# Minibinder design against an Asgard Longin domain

The target was a FUZ/MON1/HPS1 first Longin domain-containing protein from the Asgard group, possibly represented by a single domain.

Target sequence: MADDVLILKTSGVPLFAKCYGGQTCKNHPDHALQSGFLAALFSFSKEAFSSNGVKSVIFEDFKLDFKVDEENDLIVVLTNPLEEDERKIKKQLSDTHKTFVEKYHPIINSFVYNTNLFADFDQDLVKLNVVSNNAKKDLPLEKIPFWKKIFVRKK

Starting binder sequence: GTRRFRLELRFDNQSIPLDAEADDDREDLVDALASEFLDYAAAVGFDDDDGDDDDDDLRSALFAAAEWLVSFYLFRRRQ

All structures and binding outcomes described here came from computation rather than experiment.

## The first strand and second helix

Round 1 made the binder edits E8G and R76Y. E8, in the first strand, had paired its backbone with target I58, while R76, in the second helix, had formed a salt bridge with target D4 and rested against target F62. After these edits, the binder was predicted to bind more loosely, and the starting design was retained. No reliable pose emerged; a more flexible strand or the missing positive charge may have been responsible.

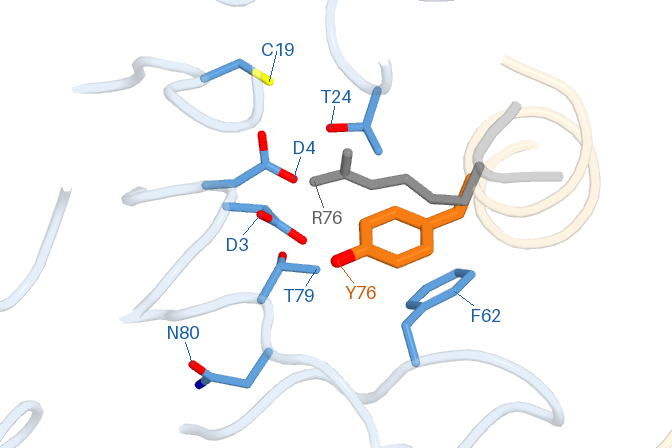
R76Y is overlaid on the earlier pose near target D4, T24 and F62, with the old side chain gray, the new one orange and target residues blue. Dashes in these pictures mark polar contacts in a single prediction; the discussion ignores those that don't recur across predictions.

Round 2 introduced W68G and F72Y in the second helix. W68 had hydrogen-bonded to the backbone of target A32 and covered target L33, F37 and L64; F72 had touched target L33, F62 and L64. Under these edits, the modelled interface became stronger, making this the best design so far. The binder shifted, leaving G68 scarcely in contact, while Y72 reached target P29, Q34 and F59 and hydrogen-bonded to target T79. Removing the tryptophan may have let the helix settle differently.

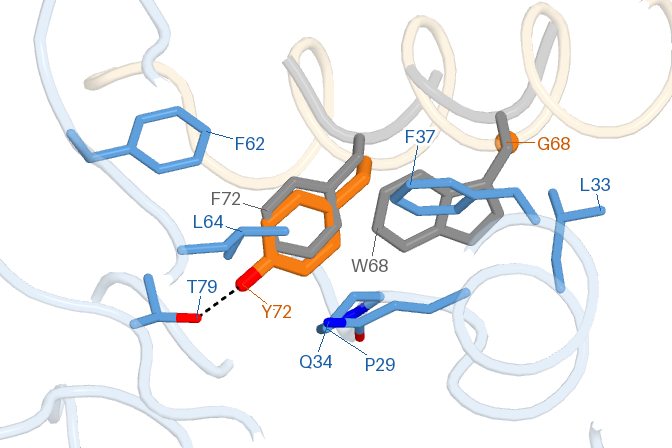
W68G and F72Y are shown with target L33, Q34, F37 and T79.

Round 3 combined D12P, I16F and Y72W. Loop residue D12 had grazed target N52, G53 and K55, I16 in the second strand had met target F44 and F49, and Y72 had held its new contacts. The predicted effect was a looser hold, and the edits were dropped. Without a dependable pose, a stiffened loop could not be distinguished from crowding by the larger rings.

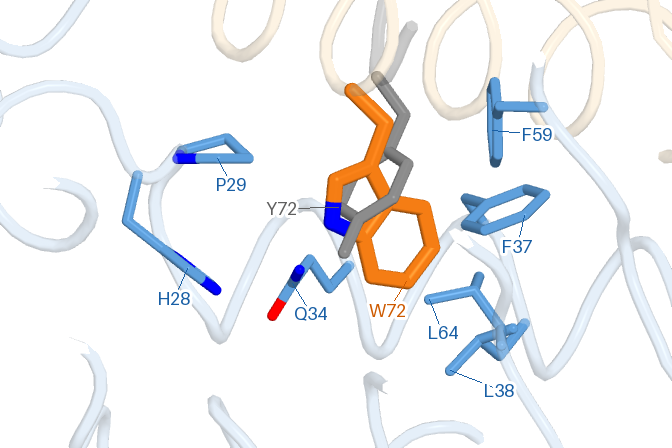
Y72W is shown among target P29, Q34, F37 and F59.

## The strand and its neighbouring contacts

Round 4 tested L9I, D12E and Y73V. Strand residue L9 had lain against target L41 and V57, D12 had been peripheral, and helical Y73 had touched target F59 and F62. The variant's predicted binding paralleled that of the best design so far, which stayed in place. I9 kept the same partners, E12 met target N52, and V73 retained only target F59. The conserved hydrophobic character at 9 and 73 probably helped.

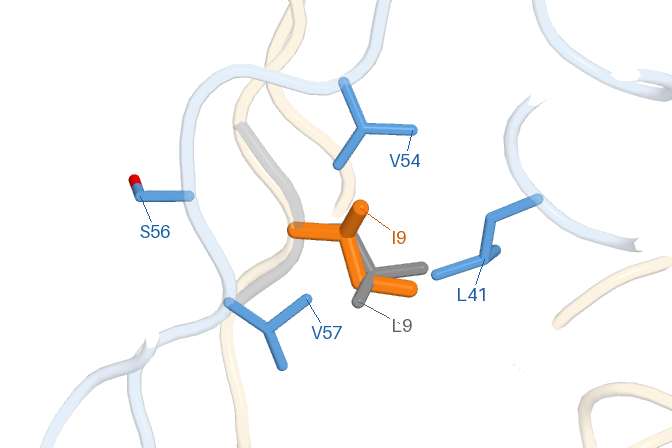
L9I is shown beside target L41 and V57.

Round 5 made F11L and N13V. F11, on the first strand, had nestled among target F44, S45, F49 and V54, whereas loop residue N13 had only brushed target S51. With these edits, predicted binding went down sharply, and both were discarded. The pose was unresolved, but leucine plausibly filled this aromatic patch less well than phenylalanine.

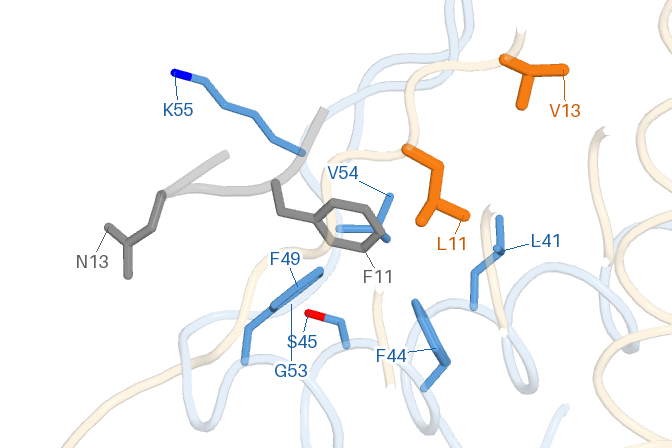
F11L and N13V are overlaid on the earlier pose near target F44, F49 and V54.

Round 6 brought together E8L, F46Y and Y72F. E8 had paired with target I58, loop residue F46 had touched target F44, E47 and A48, and Y72 had hydrogen-bonded to target T79. After these edits, the binder was expected to bind much as before, so none was kept. L8 preserved the backbone pairing, Y46 touched only target A48, and F72 lay among target Q34, F37, F59 and F62. The hydroxyl at 72 therefore seemed dispensable in this combination.

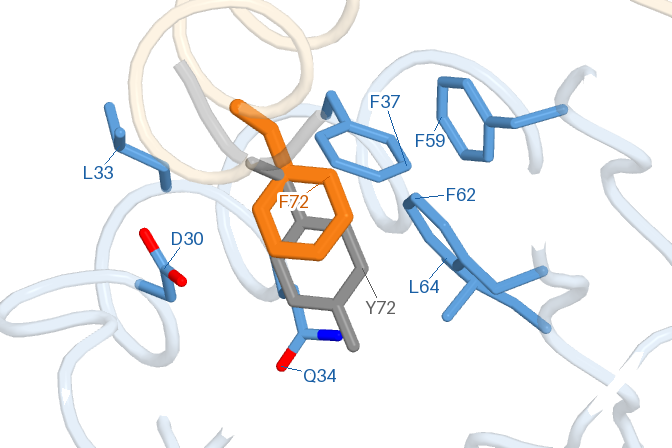
Y72F is shown with target Q34, F37, F59 and F62.

Round 7 paired N13E with A65L. N13 had skimmed target S51, and A65, in the second helix, had hardly reached target F37 and A40. Under this pair, the computed interface became stronger, and both edits were carried forward. E13 found no stable partner, but L65 pressed against target L41 and F44. Leucine probably buried hydrophobic surface that alanine had left uncovered, although it was not tested alone.

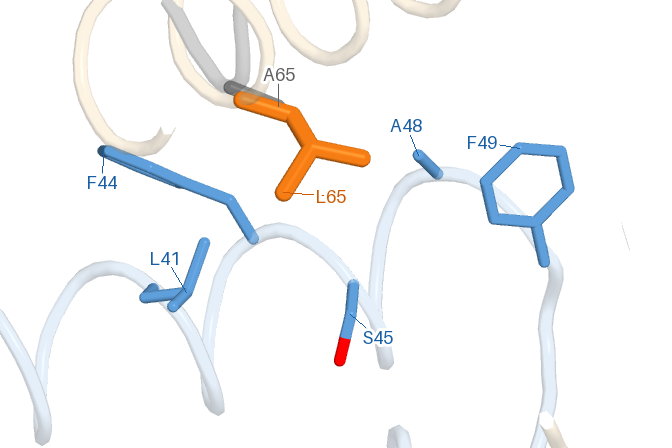
A65L is shown near target L41 and F44, with the old binder overlaid on the new pose.

Round 8 made E8M and R10P in the first strand. E8 had paired with target I58; R10 had paired with target K55 and S56 and formed a salt bridge with target E86. The predicted effect was a far looser hold, and the pair was rejected. No trustworthy pose was found. Proline lacks both a backbone amide hydrogen and a charge, so it probably disrupted the pairing as well as the salt bridge.

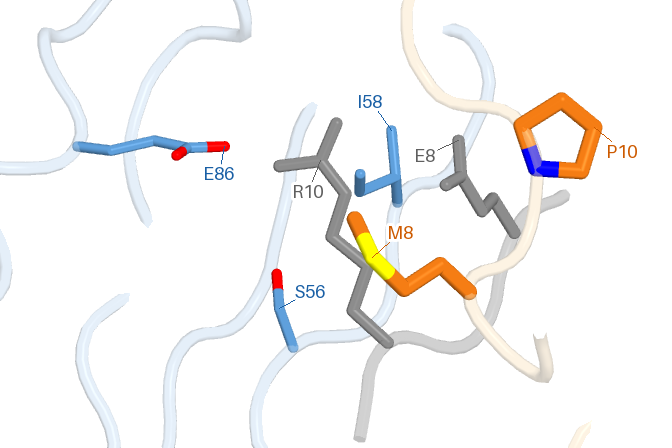
E8M and R10P are overlaid on the earlier pose beside target S56, I58 and E86.

## The end of the second helix

Round 9 tested D12E and F75W. D12 had formed a salt bridge with target K55, while F75, late in the helix, had lacked a consistent contact. The variant's predicted binding matched that of the best design so far, and it was not adopted. E12 hydrogen-bonded to target N52, and W75 reached target P29 and Q34. These gains may merely have offset the lost salt bridge.

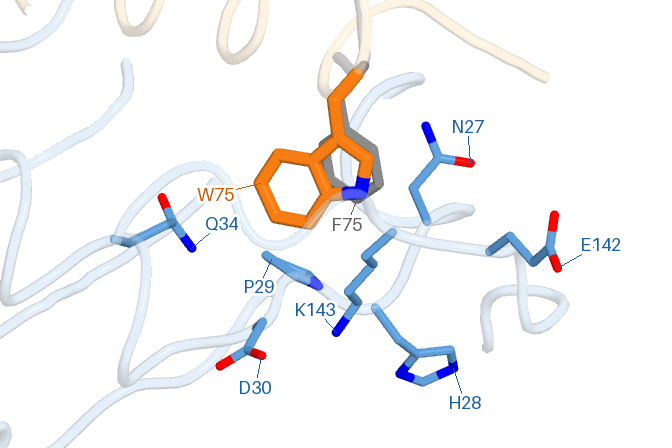
F75W is shown near target P29 and Q34, with the old binder overlaid on the new pose.

Round 10 introduced Y73L and R76K. Y73 had contacted target F59 and F62 and hydrogen-bonded to target D61; R76 had engaged target D4 and F62. With these edits, predicted binding went down, and they were set aside. K76 preserved the salt bridge, but L73 kept only target F59. Losing the tyrosine's contacts was a possible cause, although valine had been tolerated there in round 4, before later edits.

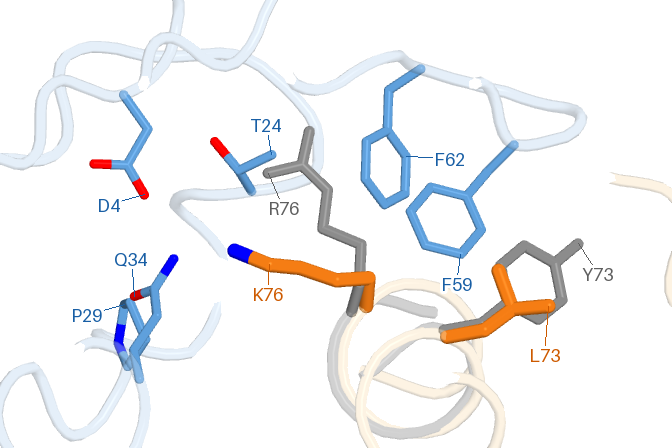
Y73L and R76K are shown near target D4, F59 and F62, with the old binder overlaid on the new pose.

Round 11 combined D55S, A64N and F75Y, all at second-helix positions with no persistent target contact. After these edits, the binder was predicted to bind more tightly and became the best design so far. S55 and N64 stayed clear of the target, whereas Y75 touched target P29, Q34 and F146 and hydrogen-bonded to the backbone of target D30. A ring with a polar tip seemed to suit this rim, though the other edits may have contributed indirectly.

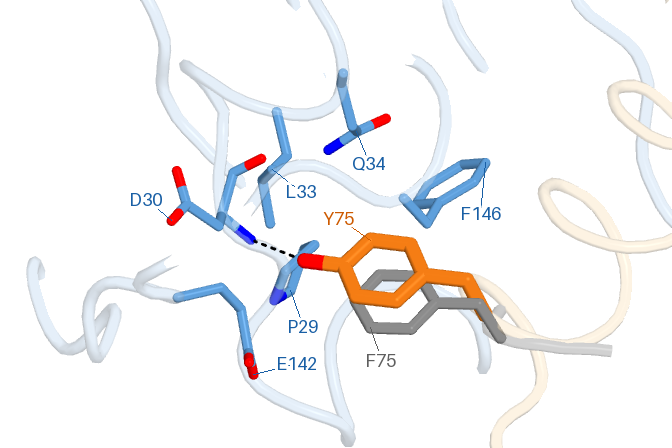
F75Y is shown near target P29, D30, Q34 and F146, with the old binder overlaid on the new pose.

Round 12 made D57R, early in the second helix, and Q79N, at the C terminus. Neither original residue had engaged the target steadily. Under these edits, the modelled interface became weaker, so they were not retained. R57 formed a salt bridge with target E47, and N79 grazed target N27. Losses elsewhere, including binder A61's contact with target F44, may have outweighed the new charge pair.

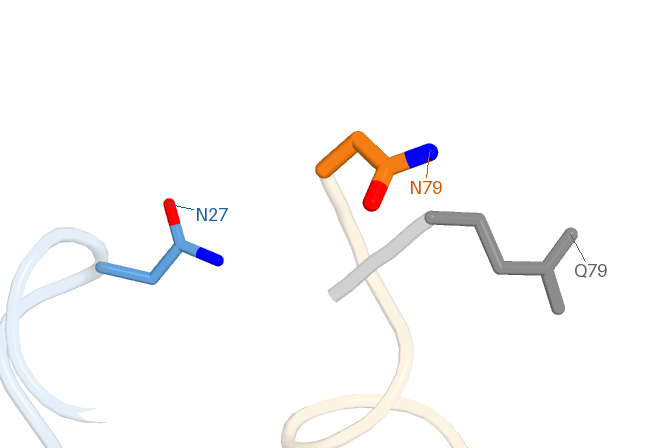
Q79N is shown beside target N27.

## The hydrophobic face and its borders

Round 13 tested D12S and L62F. D12 had hydrogen-bonded to target N52 and touched target K55, while helical L62 had rested on target F44. The predicted effect was a much looser hold, and both edits were abandoned. S12 kept the hydrogen bond and F62 of the binder still met target F44, but the pose moved and binder R6 lost its backbone bond to target E60. The bulkier ring may have displaced the helix.

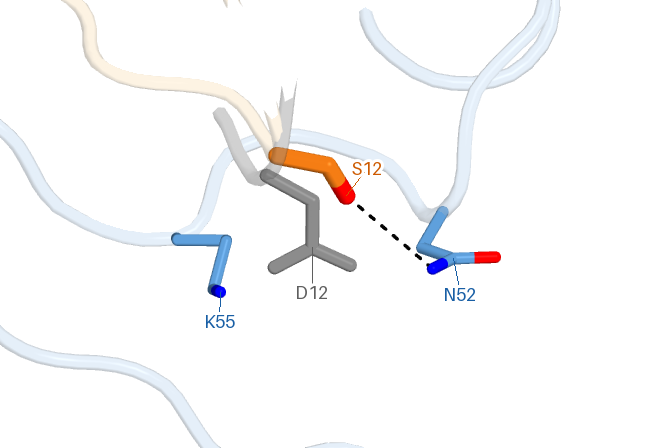
D12S is shown with target N52 and K55.

Round 14 introduced E8I and L9N in the first strand, where E8 had paired with target I58 and L9 had contacted target V57. In the prediction, this variant's binding fell far short of the best design so far, and it was discarded. The strand slipped in register: I8 took over R10's pairing with target K55 and S56, while N9 hydrogen-bonded to target S51. A polar residue at 9 probably disfavored the original hydrophobic placement.

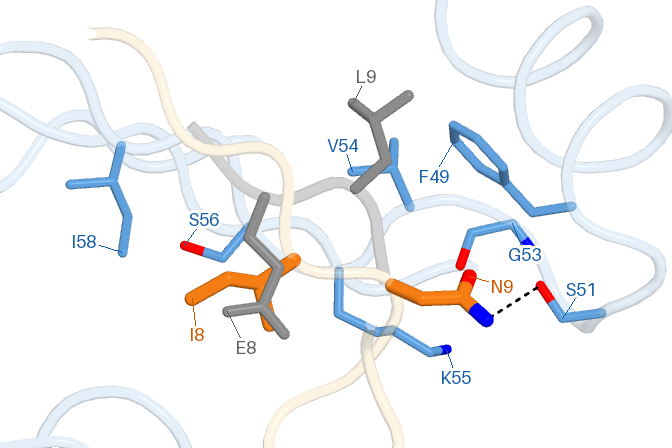
E8I and L9N are shown near target S51, K55, S56 and I58, with the old binder overlaid on the new pose.

Round 15 combined D57R, L62I and L69A in the second helix. D57 had lacked a stable partner, L62 had touched target F44, and L69 had spanned target F37, L41 and F59. With these edits, predicted binding went up, and all were carried forward. R57 met target E47, I62 remained on target F44, and A69 kept only target F37. The pose shifted, bringing binder F11 against target L41 and F44, perhaps because alanine made room. Given round 12, D57R alone seemed an unlikely explanation.

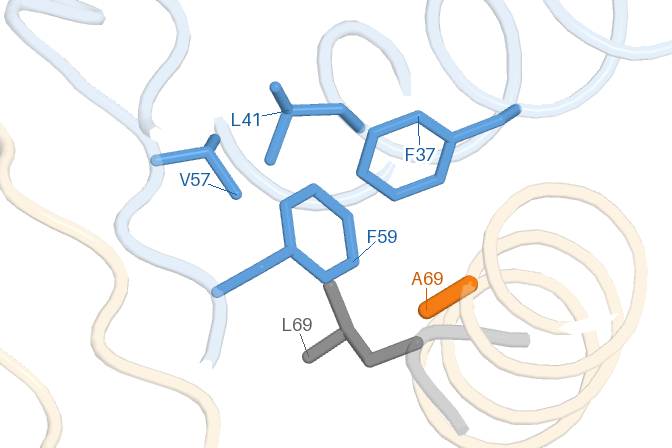
L69A is shown with target F37, L41 and F59.

Round 16 made L7F, L9I and D50G. On the strand, L7 had touched target F59 and L9 target L41 and V57; loop residue D50 had made no lasting contact. After these edits, the binder was predicted to bind far more loosely, and none was kept. F7 added target V57 and I9 kept its partners, but binder F11 lost target L41 and S45. Since L9I had been tolerated earlier, crowding by F7 was a plausible, unisolated cause.

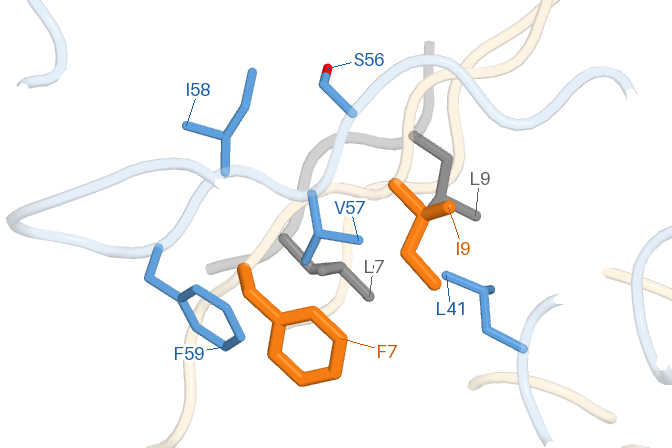
L7F and L9I are shown with target L41, V57 and F59.

Round 17 paired T2R, at the start of the first strand, with R77K, at the end of the second helix. Neither position had held a steady contact. Under these edits, the computed interface became stronger, and both were retained. R2 remained unengaged, while K77 formed a salt bridge with target D61 and binder Q79 settled against target N27. The charge pair may have steadied the helix end.

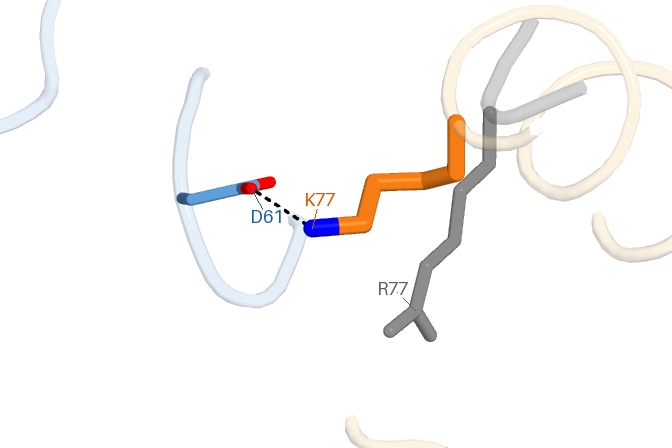
R77K is shown beside target D61.

## The complete interface

The round 17 design was the best overall, with a confidently modelled interface and far better predicted binding than the starting binder.

Final binder sequence: GRRRFRLELRFDEQSIPLDAEADDDREDLVDALASEFLDYAAAVGFDDDDGDDDSDRLRSAIFNLAEGAVSYYLYRKRQ

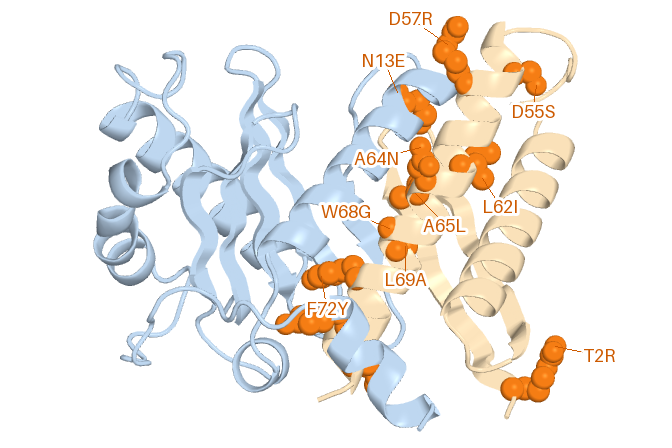
The final complex shows the target in pale blue, the binder in pale orange and side chains that differ from the start as orange spheres.

The predictions favored a binder strand paired through positions 8 and 10 with target K55, S56 and I58, with R10 also reaching target E86. Hydrophobic side chains carried the centre: binder L7 on target F59, L9 on target L41 and V57, and aromatic F11 among target L41, F44 and F49.

Along the second helix, the favored designs placed aliphatic residues at 62 and 65 against target F44, small residues at 68 and 69, and aromatic rings at 72 and 73 against target F59 and F62. At the rim, they placed binder Y75 near target P29 and D30, and positive charges at 57 and 77 opposite target E47 and D61.

The predictions argued against glycine or proline in the paired strand, a polar residue at 9, a smaller side chain at 11, and extra bulk at 7, 62 or 72. Because every round combined edits, these preferences remained inferences.